# Nanobody mutations at an interface with ribonuclease VapC

The target was bacterial ribonuclease VapC.

Target sequence: MKYMLDTNILIYLLKHRPPSVAQRINALPIEDQLCMSFITYAELLKGAERSTRKNAVQQQLNQLTQQVPVLYPIDARICQHYAEQFTRLKLAGTPIGANDLWIACHALAENATLVTHNIREFERVQELSVITWVE

Starting nanobody, numbered sequentially along the chain: QVKLEESGGGLVQAGGSLRLSCAASGSTILRYTVGWFRQAPGKEREFVADILARLNIAYYADSVKGRFTIYRDNYKNTVYLQMNSLKPEDTAVYYCNAHRSLLGEDYWGQGTQVTVSS

Computed backbone of the complex, before any changes:
Amino acid sequence: MKYMLDTNILIYLLKHRPPSVAQRINALPIEDQLCMSFITYAELLKGAERSTRKNAVQQQLNQLTQQVPVLYPIDARICQHYAEQFTRLKLAGTPIGANDLWIACHALAENATLVTHNIREFERVQELSVITWVE
Amino acid sequence: QVKLEESGGGLVQAGGSLRLSCAASGSTILRYTVGWFRQAPGKEREFVADILARLNIAYYADSVKGRFTIYRDNYKNTVYLQMNSLKPEDTAVYYCNAHRSLLGEDYWGQGTQVTVSS
């Protein structure tokens, strides 16, 4: 299985609060893969820019990305998913946040399960596999 | 199926340093969250530090944060606890633990004594 972790899930992992995120990772089969979208990485870097402990947060992020790879799109599949999902959601009158839609479409392009605490927002994305590790 | 053997304990003066080792056999240490607990006489066993399975992310008890460092050597299938700036209250038997709690796997070493003299 390939799991794409969203921004809040990664923050919970780094803070060990709640501990259920670390416990779920610990229970995964060794062959399962963890990753994050480049959009999630940008959000984490933005958070670091605003932190009173910027250097410490950046060191944590450097360590994190060595362990949870950042994926960058290599073709147009993310863009194709975005166009389809944006149009569907707009016509239905149920838009989702811009960064969240890009993350969801990146997960679709990678055939990954998105791990998030915001299940209700991401469930609106058609064909996306969504789970939470927050208890 | 994991066997854990601790070493590196001993007597040290306050302010000194020790490095504990937890060598694993029977399975790779990468499959487990591996860590250290300690138990002083008359007290309950308490968490010290661990390092998450497959990820190089460490967690520390507040009482040791900044003084202790946990790290993994995959070649030696061993987890280390570097203990600096030791205090008499760090005196305890230190136990290595390897676990996958959601799968019911929980393994303990025999313990190694750390004594910090005032």

All structures and outcomes were predicted by computation, with no affinity measurements behind them.

## Contacts across the CDR loops

The first design combined p.Thr33Asn in CDR1 with p.Arg54Phe and p.Tyr59Arg in CDR2, and it greatly underperformed the starting nanobody in silico. Binder Thr33 had hydrogen-bonded to target Asn26, while Arg54 had bonded to the target backbone at Pro29, Ile30 and Asp32, and Tyr59 to that at Leu13. The variant could not be placed reliably, and no single mutation could be blamed. The starting nanobody remained the reference, the best design so far and the basis for the next.

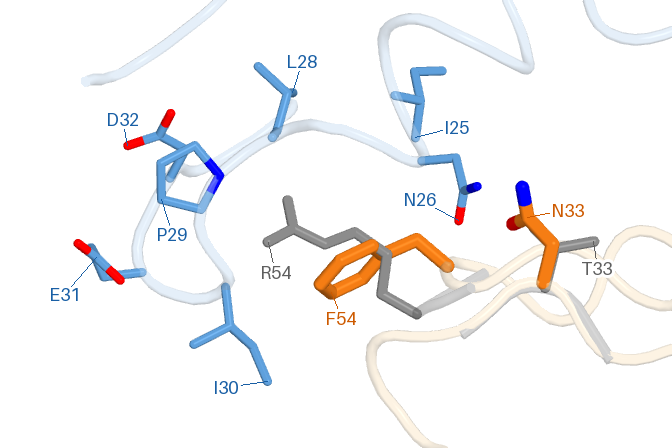
Mutations p.Arg54Phe and p.Thr33Asn are laid onto the earlier pose near target Asn26, Pro29, Ile30 and Asp32, with old side chains gray, new ones orange and target residues blue. Dashes in these pictures mark polar contacts in a single prediction; the description keeps to bonds found in a majority of the models.

With p.Ile57Met in CDR2, the design underperformed the reference by a wide margin. Binder Ile57 had rested against target Leu13, whereas the methionine variant had no dependable binding mode. Both side chains are hydrophobic, so the compact, branched shape of isoleucine may have mattered.

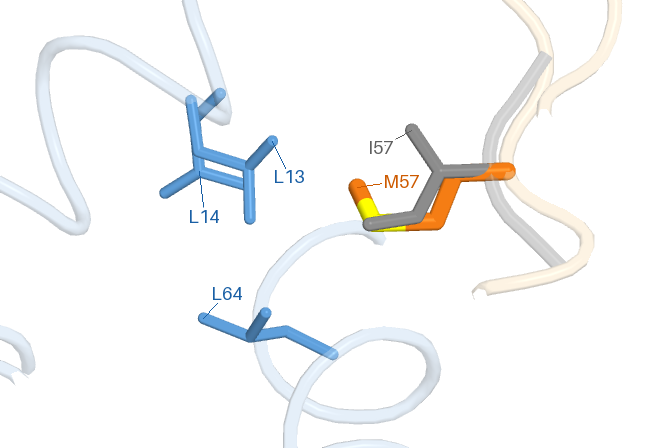
Mutation p.Ile57Met is shown beside target Leu13, Leu14 and Leu64.

The CDR3 mutation p.Leu103Phe also underperformed heavily in silico. Leucine had lain against target Ala27, and no convincing complex emerged with phenylalanine. The larger, rigid ring may have fitted poorly against that part of the helix.

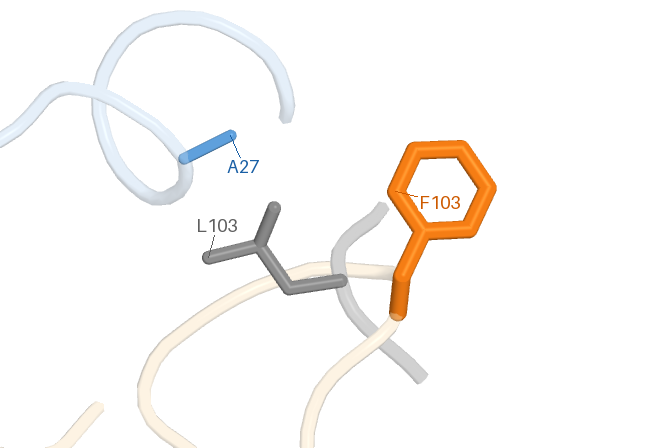
Mutation p.Leu103Phe is shown with target Ala27.

## CDR2 beside target residues 13–16

A design carrying p.Tyr59Trp far outperformed the reference in silico and replaced it. Tyrosine had hydrogen-bonded to the backbone of target Leu13 and packed against His16 and Ala22. Tryptophan bonded to the backbone of target Leu13 and Leu14 and packed against Leu13 and His16. Its indole pairs a hydrogen-bond donor with a broad nonpolar face, which plausibly suited this patch of accessible backbone and hydrophobic side chains.

Elsewhere, binder Leu52 gained packing with target Ile25, binder Ile57 reached target Leu14, and binder Ser101 bonded to target Gln23. Backbone hydrogen bonds to target Asn26 and Gln67 were lost, so the benefit may have reflected a wider resettling of the interface.

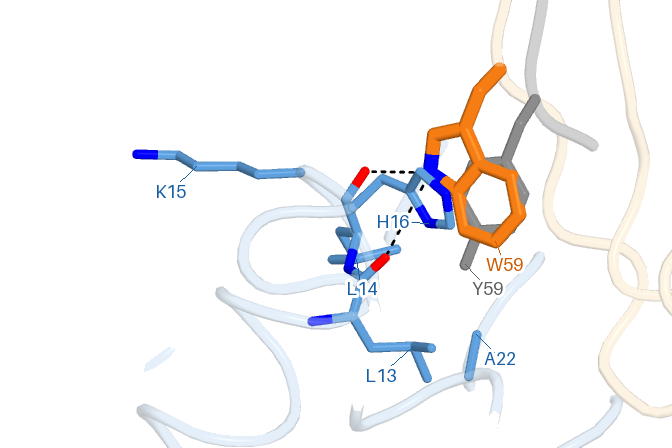
Mutation p.Tyr59Trp is shown among target Leu13, Leu14, His16 and Ala22.

## CDR1 near target Asn26 and Ile30

Built on the Trp59 reference, p.Leu30Arg underperformed severely in silico. Binder Leu30 had only grazed target Asn26 and Ile30, yet the arginine variant found no well-defined placement. A charge beside nonpolar target Ile30 may have been unfavorable, but such faint contacts did not explain the size of the loss.

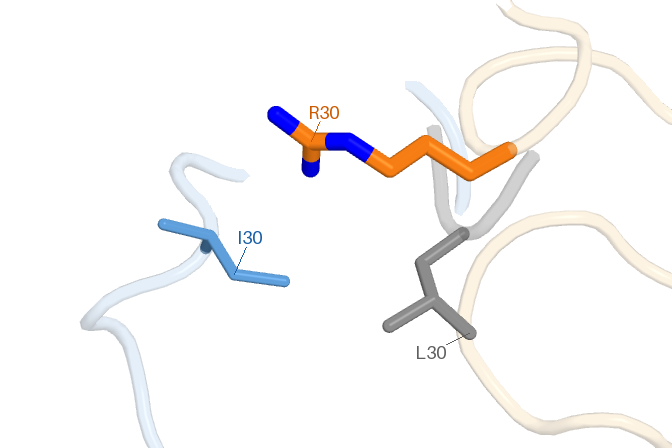
Binder mutation p.Leu30Arg is shown near target Ile30.

The p.Thr33Val design greatly underperformed the reference. Threonine had hydrogen-bonded to target Asn26, which valine hardly reached. Because valine is similar in shape but lacks the hydroxyl, the result pointed to that bond as important. Binder Leu52, Trp59 and Ser101 also lost, respectively, packing with target Ile25, packing with Leu13 and the bond to Gln23.

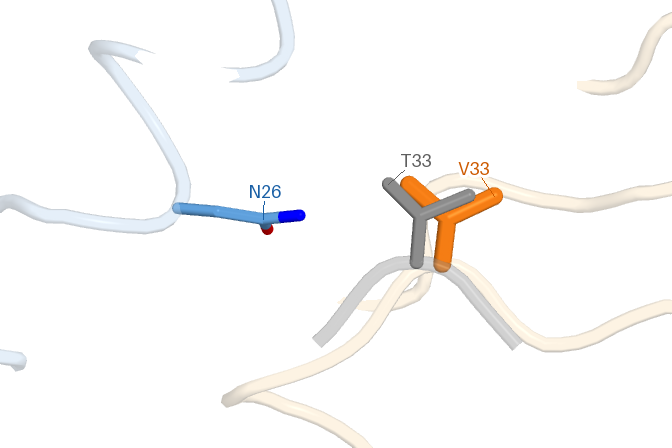
Mutation p.Thr33Val is shown opposite target Asn26.

## CDR3 along the target helix at Gln23

Mutation p.Leu102Val performed on a par with the reference in silico and was not retained. Leucine had covered target Gln23, Arg24 and Ala27, while the shorter valine touched Gln23 and Ala27. Packing against target Arg24 therefore appeared dispensable.

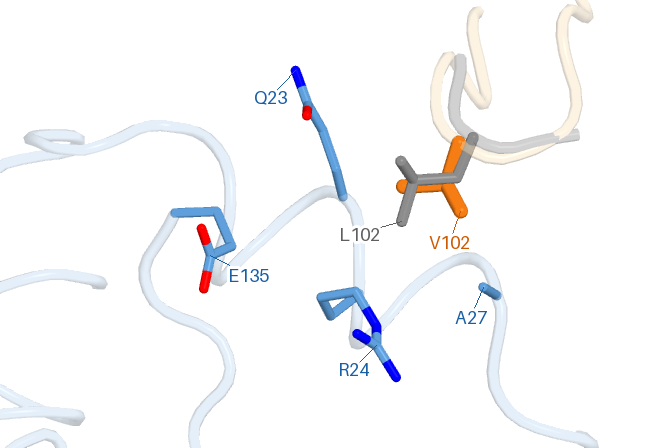
Mutation p.Leu102Val is shown with target Gln23, Arg24, Ala27 and Glu135.

Together, p.His99Arg, p.Ser101Pro and p.Leu102Lys outperformed the reference, and all were carried forward. Binder His99 had scarcely met target Asn26, whereas Arg99 formed a backbone hydrogen bond to it. Binder Pro101 packed against target Gln23 in place of serine's hydrogen bond. Binder Lys102 kept leucine's contact with target Gln23 and added a salt bridge to target Glu135, although it lay near the like charge of target Arg24. The salt bridge or a stiffer loop could have helped, but the individual contributions were not separated.

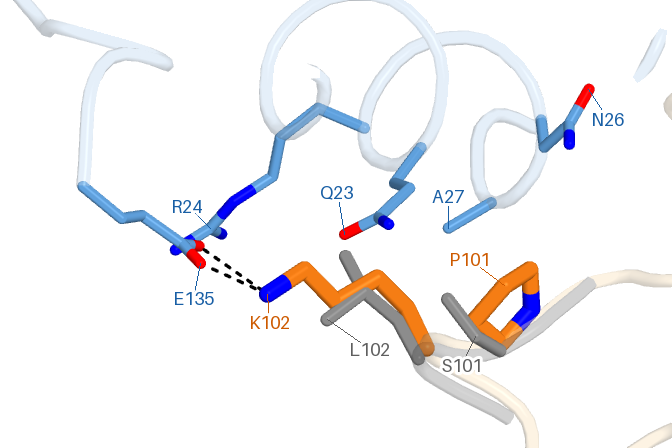
Mutations p.Leu102Lys and p.Ser101Pro are shown near target Gln23, Arg24 and Glu135.

## Polar contacts across the interface

The combination of p.Thr33Ala, p.Trp59Tyr and p.Lys102Leu underperformed the new reference by a large margin in silico. It removed the hydroxyl that bonded to target Asn26, the indole beside target Leu13 and Leu14, and the charge paired with target Glu135. No reliable complex was obtained. The loss agreed with earlier results at binder positions 33 and 59, though it could not be apportioned.

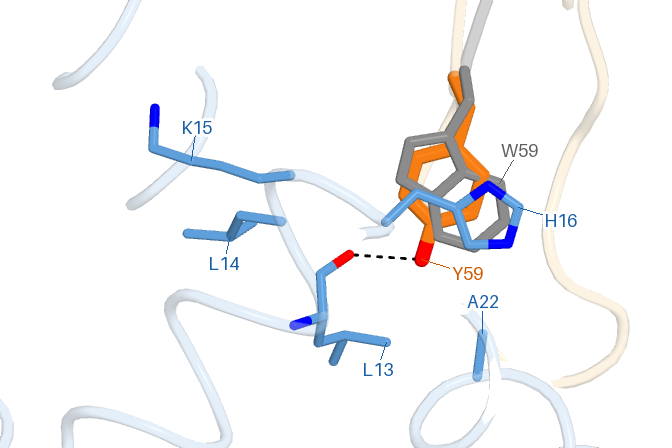
Mutation p.Trp59Tyr is shown beside target Leu13, Leu14, His16 and Ala22.

Introducing p.Arg54Asn and p.Asn56Phe in CDR2 with p.Arg100Ile in CDR3 gave a design that underperformed sharply. Binder Arg54 had hydrogen-bonded to the target backbone at Leu28, Pro29, Ile30 and Asp32. Binder Asn56 had brushed target Gln67, and binder Arg100 had leaned on target Asn26. The variant's placement was too uncertain to assign new contacts. Asparagine may have been too short to span the target loop, although either accompanying mutation could also have been responsible.

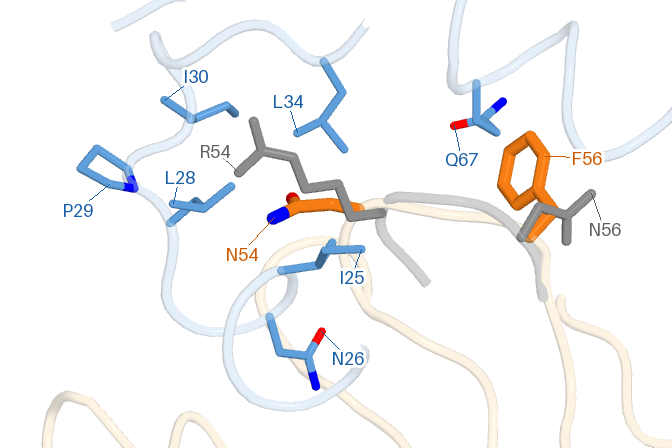
Mutations p.Arg54Asn and p.Asn56Phe are shown with target Leu28, Pro29, Ile30 and Gln67.

## Loop positions around target residues 22–30

The CDR2 mutation p.Ala53Val outperformed the reference in silico and was retained. Neither alanine nor valine made persistent contact with the target in this background. Instead, binder Arg31 gained hydrogen bonds to the backbone of target Ala27 and Leu28, and binder Tyr32 gained a backbone bond to target Asn26, while binder Leu103 lost its packing with target Ala27. The effect seemed indirect, perhaps because the bulkier valine repositioned neighboring CDR1.

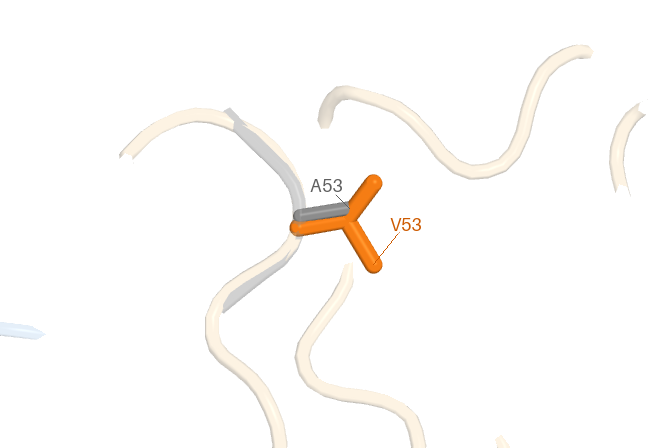
Mutation p.Ala53Val is shown with no target residue close enough to be drawn.

In CDR3, p.Pro101Ala roughly matched the Val53 reference, and proline was kept. Both side chains sat against target Gln23. A small nonpolar residue apparently sufficed, with no evident need for the proline ring.

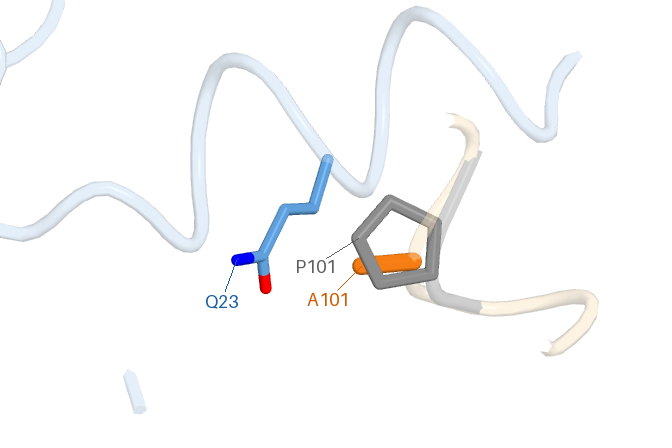
Mutation p.Pro101Ala is shown beside target Gln23.

The design with p.Leu52Ile in CDR2 underperformed in silico. Either isomer packed against target Ala22, but the surrounding contacts shifted. Binder Tyr32 lost its backbone bond to target Asn26, binder Arg54 lost its bond to target Pro29, and binder Leu55 exchanged target Leu34 for Leu13. New packing of binder Arg54 with target Leu34, and of binder Trp59 with target Lys15, evidently did not compensate. Branching closer to the backbone may have altered how the loop sat.

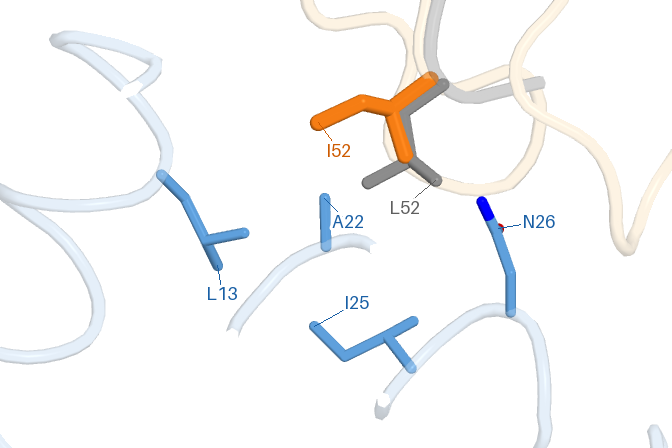
Mutation p.Leu52Ile is shown among target Leu13, Ala22, Ile25 and Asn26.

At the same position, p.Leu52Phe greatly underperformed the reference. Leucine's contact with target Ala22 gave way to an uncertain binding mode. Taken with the isoleucine result, this suggested a space sensitive to both side-chain size and shape.

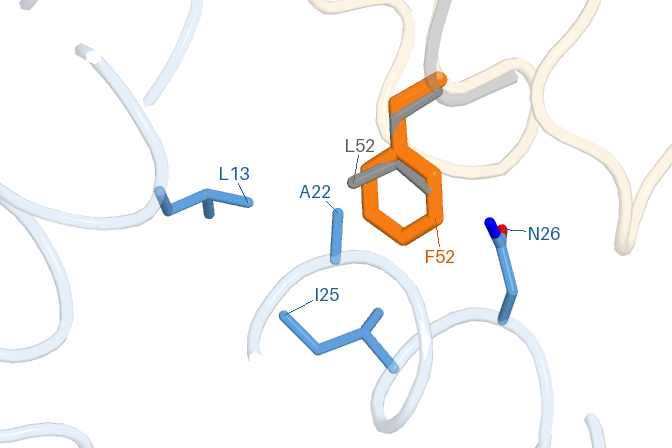
Mutation p.Leu52Phe is shown near target Leu13, Ala22, Ile25 and Asn26.

A design joining p.Arg31Tyr and p.Thr33Asn in CDR1 with p.Ile57Phe in CDR2 underperformed by a wide margin in silico. Binder Tyr31 still packed against target Ile30 but lacked arginine's bonds to the backbone of target Ala27 and Leu28. Binder Asn33 preserved a hydrogen bond to target Asn26, although binder Tyr32 lost its own. Binder Phe57 touched target Leu14 and Gln60 instead of Leu13 and Leu14, and binder Arg54 gained bonds to the target backbone at Ile25 and Leu28. Disrupted CDR1 bonding and extra bulk at position 57 were both plausible causes, but neither was isolated.

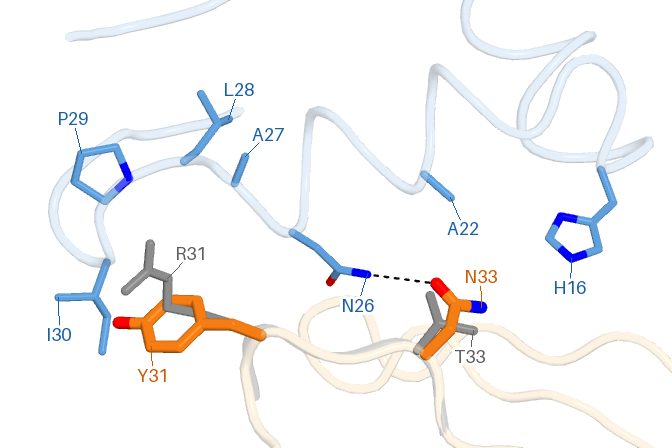
Mutations p.Arg31Tyr and p.Thr33Asn are shown with target Asn26, Ala27, Leu28 and Ile30.

## The complete interface

The best design carried p.Ala53Val, p.Tyr59Trp, p.His99Arg, p.Ser101Pro and p.Leu102Lys. It far outperformed the starting nanobody in silico, and its interface was predicted with confidence.

Final sequence: QVKLEESGGGLVQAGGSLRLSCAASGSTILRYTVGWFRQAPGKEREFVADILVRLNIAWYADSVKGRFTIYRDNYKNTVYLQMNSLKPEDTAVYYCNARRPKLGEDYWGQGTQVTVSS

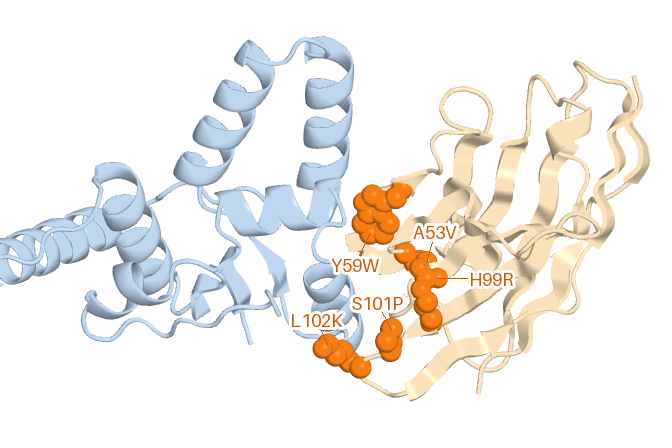
The final complex is shown with the target pale blue, the binder pale orange and side chains that differ from the start as orange spheres.

Against this target, the predictions favored hydrogen-bond donors facing accessible backbone, supported by closely fitting aliphatic side chains. The clearest preference was for tryptophan at binder position 59, beside target Leu13 and Leu14. Threonine's small polar side chain suited position 33, opposite target Asn26. Binder Arg31 and Arg54 engaged the target backbone between Ala27 and Asp32, although neither was replaced alone. Binder Leu52, Leu55 and Ile57 supplied hydrophobic packing, and Val53 appeared to help indirectly. In CDR3, Arg99, Pro101 and Lys102 were favored as a group, placing a positive charge by target Glu135, with alanine tolerated at 101.

The predictions disfavored isoleucine or phenylalanine at binder position 52, methionine at 57, phenylalanine at 103, arginine at 30, and loss of the hydroxyl at 33.